The binder, a nanobody, covered the edge of a β-strand and the adjoining helix of a DUF1327 domain-containing protein from Escherichia. This surface offered exposed backbone for hydrogen bonding and a hydrophobic patch bordered by polar and charged side chains.

Target sequence: MKKYDMTVKSLNLENENVGAVLVVCSSQTPSIPLFTIRIDIERQEDVNLSFYELLALKKAATLIQQIADDLAVTA

Starting nanobody: QVQLQESGGGLVQAGGSLRLSCVASGRPISELILVWFRQAPGKERKFVAAINNSGSVDAESVKGRFTISRDNAKNTVHLQMNSLKPEDTAVYYCHSREYGKNEQYWGKGTQVTVSS

The two are predicted to dock like this:
Amino acid sequence: MKKYDMTVKSLNLENENVGAVLVVCSSQTPSIPLFTIRIDIERQEDVNLSFYELLALKKAATLIQQIADDLAVTA
Amino acid sequence: QVQLQESGGGLVQAGGSLRLSCVASGRPISELILVWFRQAPGKERKFVAAINNSGSVDAESVKGRFTISRDNAKNTVHLQMNSLKPEDTAVYYCHSREYGKNEQYWGKGTQVTVSS
């Protein structure tokens, strides 16, 4: 059973960048965010919105893993 | 070797703003994860925000009030703190770790005091 959910809340398409906002929530209290994540992606031609959504999720997962590793060492 | 130096702390009235800076040397910040922690007197150290080359994360307790950012040209990470509350009173630490290694780097901390 999954304890946490990460979802893309918005994609803001600008001329050179796409700004993604993601939230992480507990599966037990999904309406209460635990973290907000902001990811910047270089704008690309001839790709759809799901490309940006998937890439944002991948980059956010990497960032969260780096933070988790760091917290485990400092705890 | 990475060396971290914080600045920008001080005394401010509730509702005010401060901008903390963490200058890194030894490696480009584009290759590091940088984390702000804070520790109030008698409390455990708590995560505030983090940034890497792709993006940033902030804790819910500071949602919408603090913004982490980076300036690669100056090798500096900033924490813009707005709408400060007395509960934000703490020593703020800049922390970094090299990816794939156990080596940790800490600044000395900078005191932030918010009066009502």
């Amino acid at each position: 059973m999954k304890k946490y959910d990460m979802t893309v809340k918005s994609l803001n398409l600008e001329n050179e960048n796409v700004g993604a906002v993601l939230v992480v929530c507990s599966s037990q209290t999904p309406s209460i965010p635990l973290f907000t994540i902001r990811i910047d992606i270089e704008r690309q031609e001839d790709v759809n919105l799901s490309f940006y959504e998937l890439l944002a999720l991948k980059k956010a997962a990497t960032l969260i893993q780096q933070i988790a590793d760091d917290l485990a060492v400092t705890a | 070797q990475v060396q971290l130096q914080e600045s920008g702390g001080g005394l401010v009235q509730a509702g005010g703003s401060l901008r903390l800076s963490c200058v890194a040397s030894g490696r480009p910040i584009s290759e590091l994860i940088l984390v702000w922690f804070r520790q109030a007197p008698g409390k455990e150290r708590k995560f505030v925000a983090a940034i890497n080359n792709s993006g940033s994360v902030d804790a819910e307790s500071v949602k919408g009030r603090f913004t982490i950012s980076r300036d690669n040209a100056k090798n500096t990470v900033h924490l813009q703190m707005n709408s400060l509350k007395p509960e934000d009173t703490a020593v703020y630490y800049c922390h970094s770790r090299e990816y794939g290694k156990n080596e940790q780097y800490w600044g000395k901390g900078t005191q932030v005091t918010v009066s009502s």

Residues are numbered sequentially along each chain, without an antibody scheme. All structures and effects came from comparing computed models, and none was measured.

Initially, the binder's CDR2 paired with the target strand from Leu34 to Asp40, while binder Ile33, Phe37, Phe47 and Val57 lay against the helix. Each trial was compared with the working design, the best one so far.

## Trial 1

The predicted affinity of the N52F+G55L+Q104I variant stayed about level with the working design. Leu55 gained contacts with target Ile37, Ile39 and Lys59, but Phe52 could not keep asparagine's hydrogen bond to target Gln66, and Ile104 left target Val73. Gains and losses may have cancelled, and the mutations were dropped.

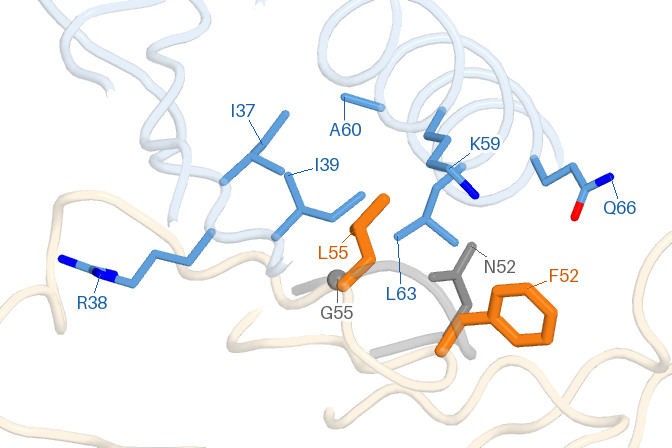
G55L and N52F near target Ile37, Ile39, Leu63 and Gln66, with old side chains gray, new ones orange and target residues blue. In every panel, a dashed line is a polar contact in that particular model; the text goes by what most predictions agree on, which may be fewer bonds.

## Trial 2

The binder bearing N52M+S54V+Y99D was predicted to fall far short of the working design. No reliable complex emerged, leaving the cause open. The mutations removed the side chains that met target Gln66 (Asn52, Tyr99) and Lys59 (Ser54).

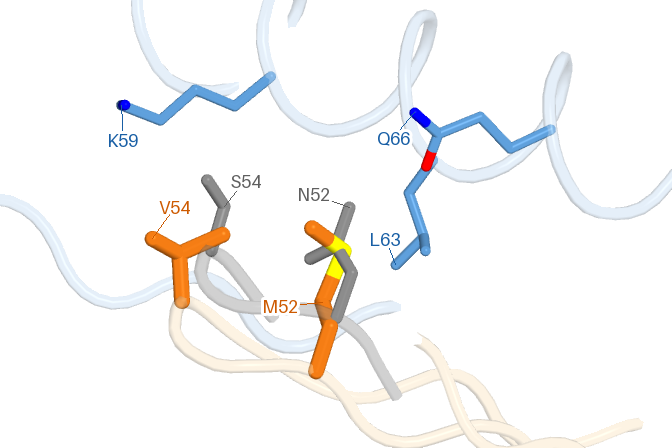
S54V and N52M beside target Lys59, Leu63 and Gln66.

## Trial 3

Given A59V+R97H+Y99E, the binder was expected to bind far worse. Its placement was again uncertain. Histidine, shorter and mostly neutral, would poorly replace Arg97 in its salt bridge to target Asp70, and Glu99 may have added repulsion near this acidic stretch.

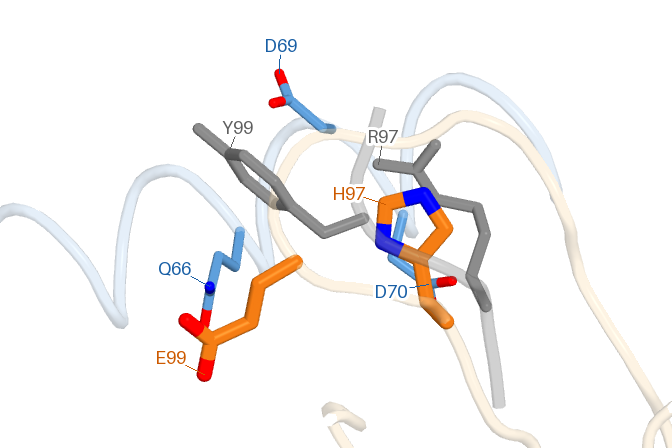
R97H and Y99E laid onto the earlier pose, near target Gln66, Asp69 and Asp70.

## Trial 4

With S54R+R97H+Y99D, modelled binding was much less strong. No dependable structure resulted. Besides removing the arginine that paired with target Asp70, the mutations put a positive charge at binder position 54, next to target Lys59. Either could have contributed.

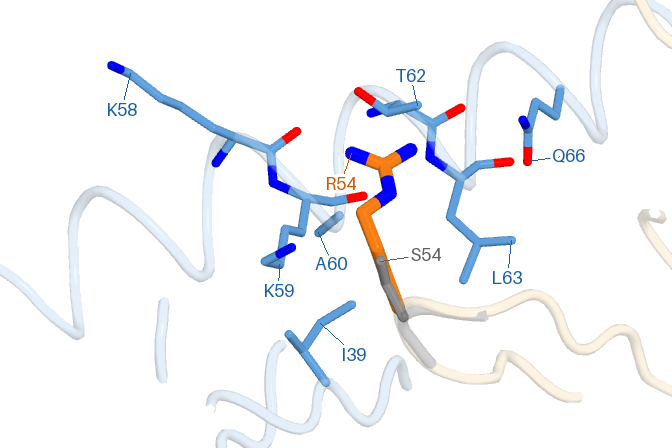
S54R laid onto the earlier pose, near target Lys58, Lys59 and Leu63.

## Trial 5

Swapping in L34M+S54N+S56T left a much stronger predicted binder, which became the working design. Asn54 kept serine's backbone bond to target Asp40 and added a hydrogen bond to Lys59. Thr56 retained the backbone pairing with target Arg38, and its branched side chain may have favored the strand conformation. Binder position 34 made no steady contact before or after. No mutation could be credited alone.

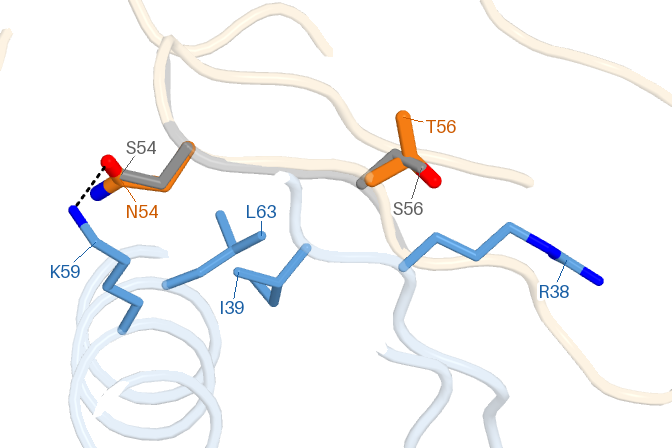
S54N and S56T beside target Arg38, Ile39 and Lys59.

## Trial 6

V57M+Y99P was classified as affinity-enhancing in the prediction and was carried forward. The longer, flexible Met57 kept valine's contacts with target Phe35, Ile37 and Ile64 and reached Leu71, giving up Leu63 and Ile67. Pro99 only grazed target Gln66, where tyrosine had rested, but may have stiffened CDR3. Binder Phe37 and Phe47 also reached target Thr74.

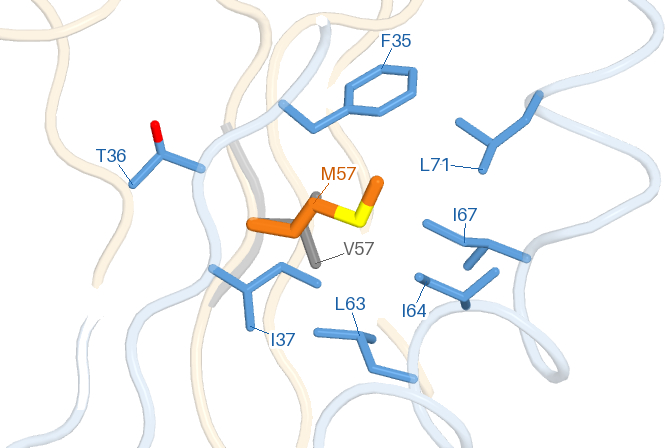
V57M among target Phe35, Ile37, Ile64 and Leu71.

## Trial 7

The G55A+M57I+K101G variant's computed affinity roughly matched the working design. Ala55 added a methyl group against target Ile39, and Ile57 stayed in the hydrophobic patch, trading Ile64 for Leu63. Binder position 101 remained out of steady contact, and Asn54 lost its hydrogen bond to target Lys59. The working design was kept.

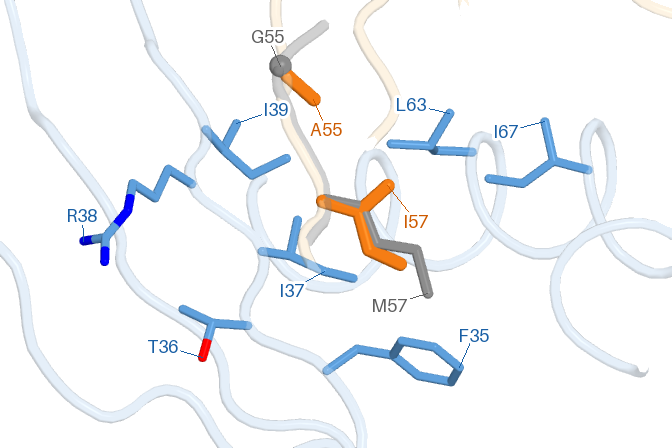
M57I and G55A near target Phe35, Ile37, Ile39 and Leu63.

## Trial 8

The binder bearing N52L+M57I underperformed the working design by a wide predicted margin. Leu52 still touched target Leu63 but could not hydrogen-bond to Gln66. Ile57 lacked methionine's contacts with target Phe35 and Leu71. Since M57I had been tolerated in trial 7, the leucine or the combination was the likelier cause.

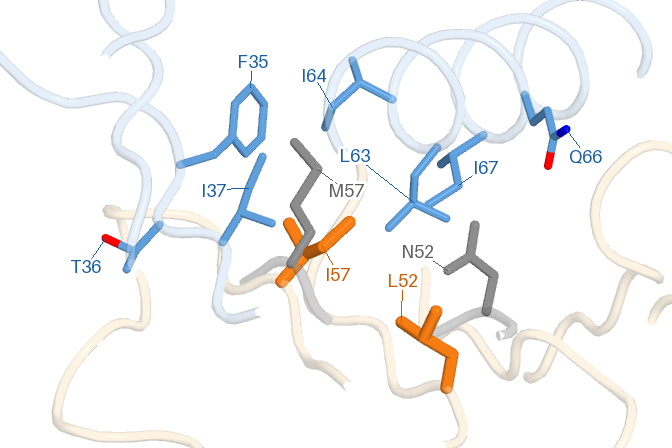
M57I and N52L near target Phe35, Ile37, Leu63 and Gln66.

## Trial 9

Given D58S+A59T+P99G, the binder was predicted to bind much worse. Ser58 preserved the backbone bond to target Thr36, and Thr59 gained contact with Phe35. However, Gly99 lost proline's light touch on target Gln66, and binder Phe37 and Phe47 left Thr74. A looser CDR3, or loss of the acidic Asp58 near target Arg38, may have mattered.

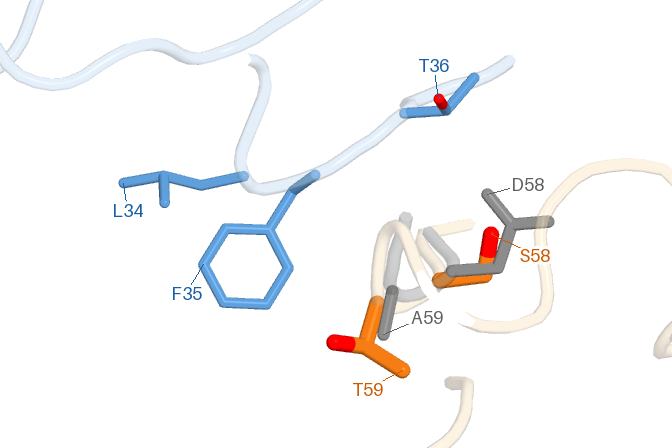
D58S and A59T beside target Leu34, Phe35 and Thr36.

## Trial 10

With T56M+M57F+R97E, expected binding was far weaker. The complex could not be modelled with confidence. Glu97 reversed the charge facing target Asp70, a plausible source of repulsion. The rigid Phe57 may also have fitted methionine's space poorly, and Met56 lacked threonine's branching.

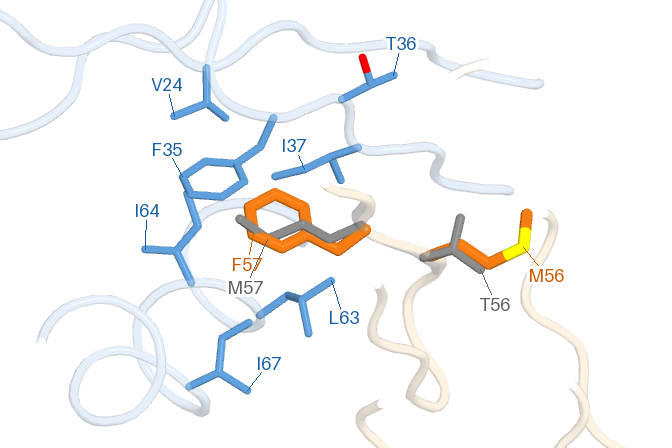
M57F and T56M laid onto the earlier pose, near target Phe35, Ile37 and Ile64.

## Trial 11

Swapping in I33L+T56W+R97K left a far weaker predicted binder. Leu33 extended its contacts from target Gln66 to Ile67 and Asp70, and Trp56 lay across Arg38 and Asp40 with the backbone pairing intact. Lys97 touched target Asp70 but formed no salt bridge, suggesting that arginine's geometry mattered beyond its charge.

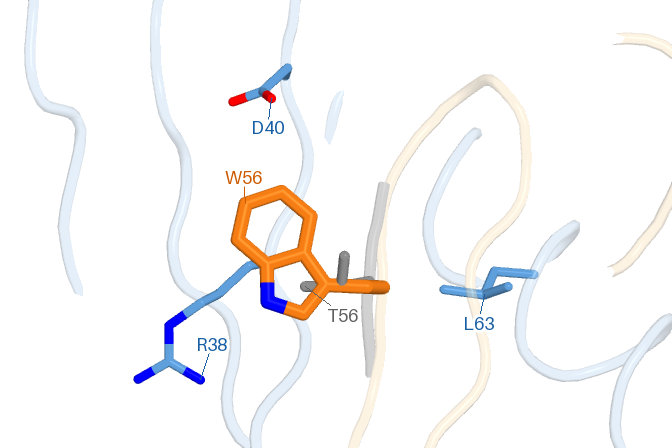
T56W beside target Arg38 and Asp40.

## Trial 12

N54K+T56S+D58G was classified as strongly affinity-reducing in the prediction. No trustworthy binding mode was found. Lys54 would face the like charge of target Lys59, while Ser56 and Gly58 may have loosened the segment that paired with target Arg38 and Thr36.

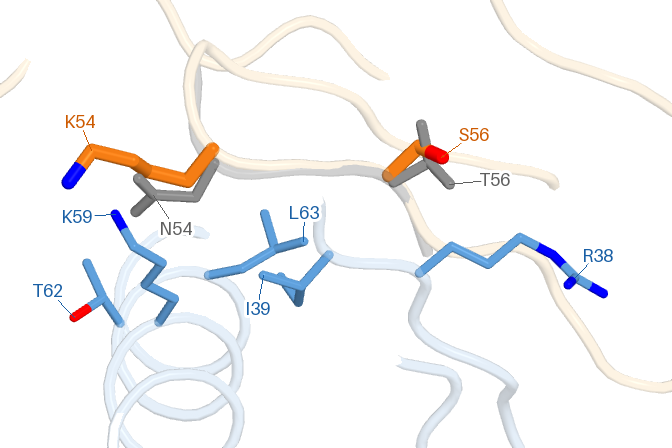
N54K and T56S laid onto the earlier pose, near target Arg38 and Lys59.

## Trial 13

The I29V+N52L variant's predicted affinity sank below the working design. Binder position 29 had no steady contact in either form. Leu52 again kept target Leu63 and lost the hydrogen bond to Gln66, and binder Ile33 also left Gln66. Leucine thus seemed a poor choice here, although phenylalanine had forfeited the same bond in trial 1 without a net penalty.

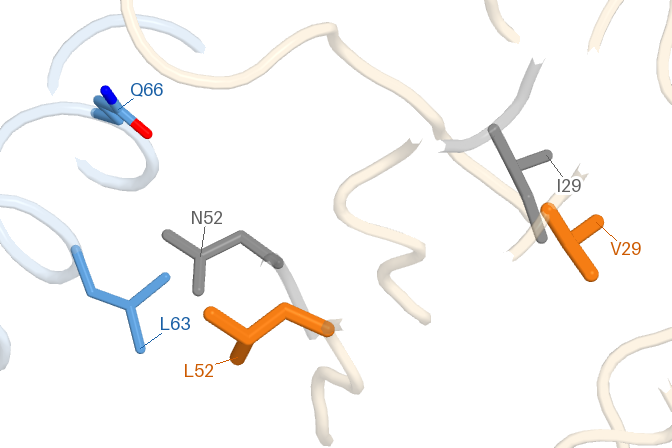
N52L and I29V, with target Leu63 and Gln66.

## Trial 14

The binder bearing N54Q+G55P was predicted to perform far worse than the working design. Its position on the target was unresolved. Proline restricts the backbone and may have distorted the CDR2 turn, while the longer Gln54 may not have reproduced asparagine's bond to target Lys59.

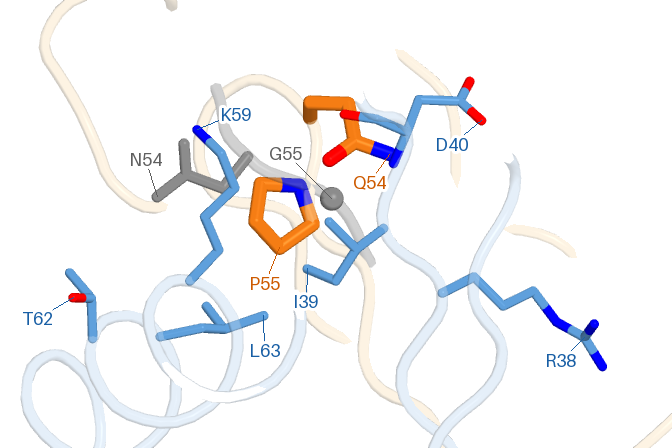
N54Q and G55P laid onto the earlier pose, near target Ile39, Asp40 and Lys59.

## Trial 15

Given A59G+P99L, the binder was expected to bind far more weakly. It moved on the target: Leu99 met target Ser10 and Leu11 instead of Gln66, and Gly59 brushed Arg43 instead of Leu34 and Phe35. Binder Arg97 no longer lay against target Asp70. Both replaced residues had made only light contact, so they may have acted through the binder's shape.

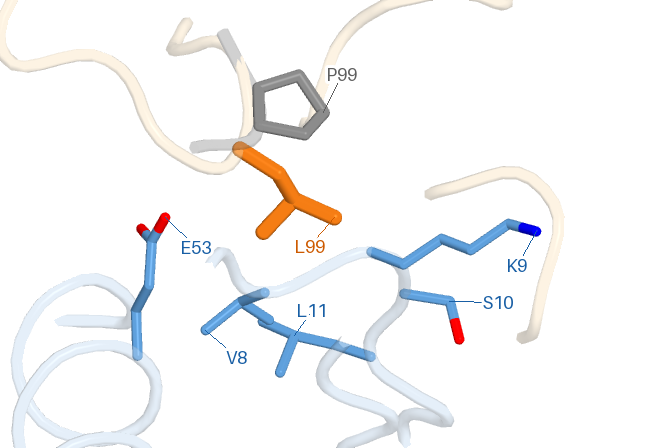
P99L near target Ser10 and Leu11, with the old binder laid onto the new pose.

## Trial 16

With N54Y+G55A+G100N, modelled binding was stronger, and the variant became the working design. Tyr54 lay along target Lys59, hydrogen-bonded to its backbone and paired backbone to backbone with Asp40. Ala55 settled against target Ile39, which glycine had scarcely reached, and Asn100 grazed Gln66. Binder Ile33 and Met57 gained target Leu63, while Asn52 lost both that contact and its bond to Gln66. The mutations' separate effects were not resolved.

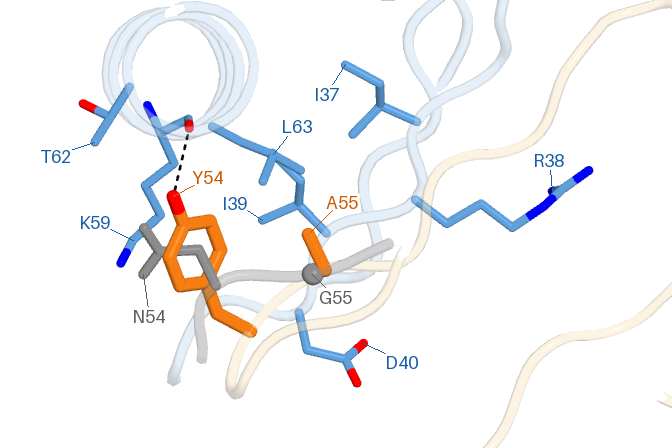
N54Y and G55A near target Ile39, Asp40 and Lys59.

## What the predictions favored

The best design came from trial 16 and carried L34M+S54Y+G55A+S56T+V57M+Y99P+G100N relative to the start. Its interface was confidently modelled, and its predicted binding was far better than the starting nanobody's.

Final sequence: QVQLQESGGGLVQAGGSLRLSCVASGRPISELIMVWFRQAPGKERKFVAAINNYATMDAESVKGRFTISRDNAKNTVHLQMNSLKPEDTAVYYCHSREPNKNEQYWGKGTQVTVSS

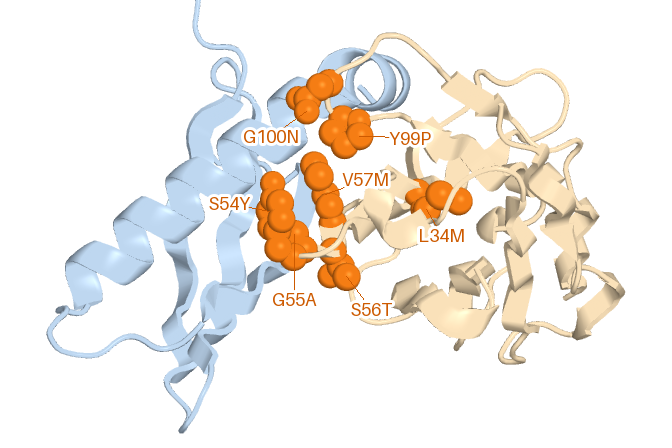
The final complex, with the target pale blue, the binder pale orange and side chains that differ from the start as orange spheres.

The predictions favored a CDR2 that extended the target's sheet, with binder positions 54, 56, 58 and 60 pairing with the backbone of target Asp40, Arg38, Thr36 and Leu34. Position 54 suited tyrosine or asparagine, both neutral and able to hydrogen-bond to target Lys59. Alanine suited position 55, and threonine position 56.

Beside the strand, target Phe35, Ile37, Leu63, Ile67 and Leu71 called for hydrophobic cover, supplied by a flexible Met57 with Ile33 and Phe47. Target Asp70 was best served by binder Arg97, supported by a hydrogen bond from His95. Every variant replacing that arginine was predicted to be far worse, although each carried other mutations.

Also disfavored, always in combination, were positive charge at binder position 54, leucine at 52, proline at 55, phenylalanine at 57, loss of Asp58, and acidic residues, glycine or leucine at 99, where proline was preferred. Extra contacts alone did not ensure better predicted binding.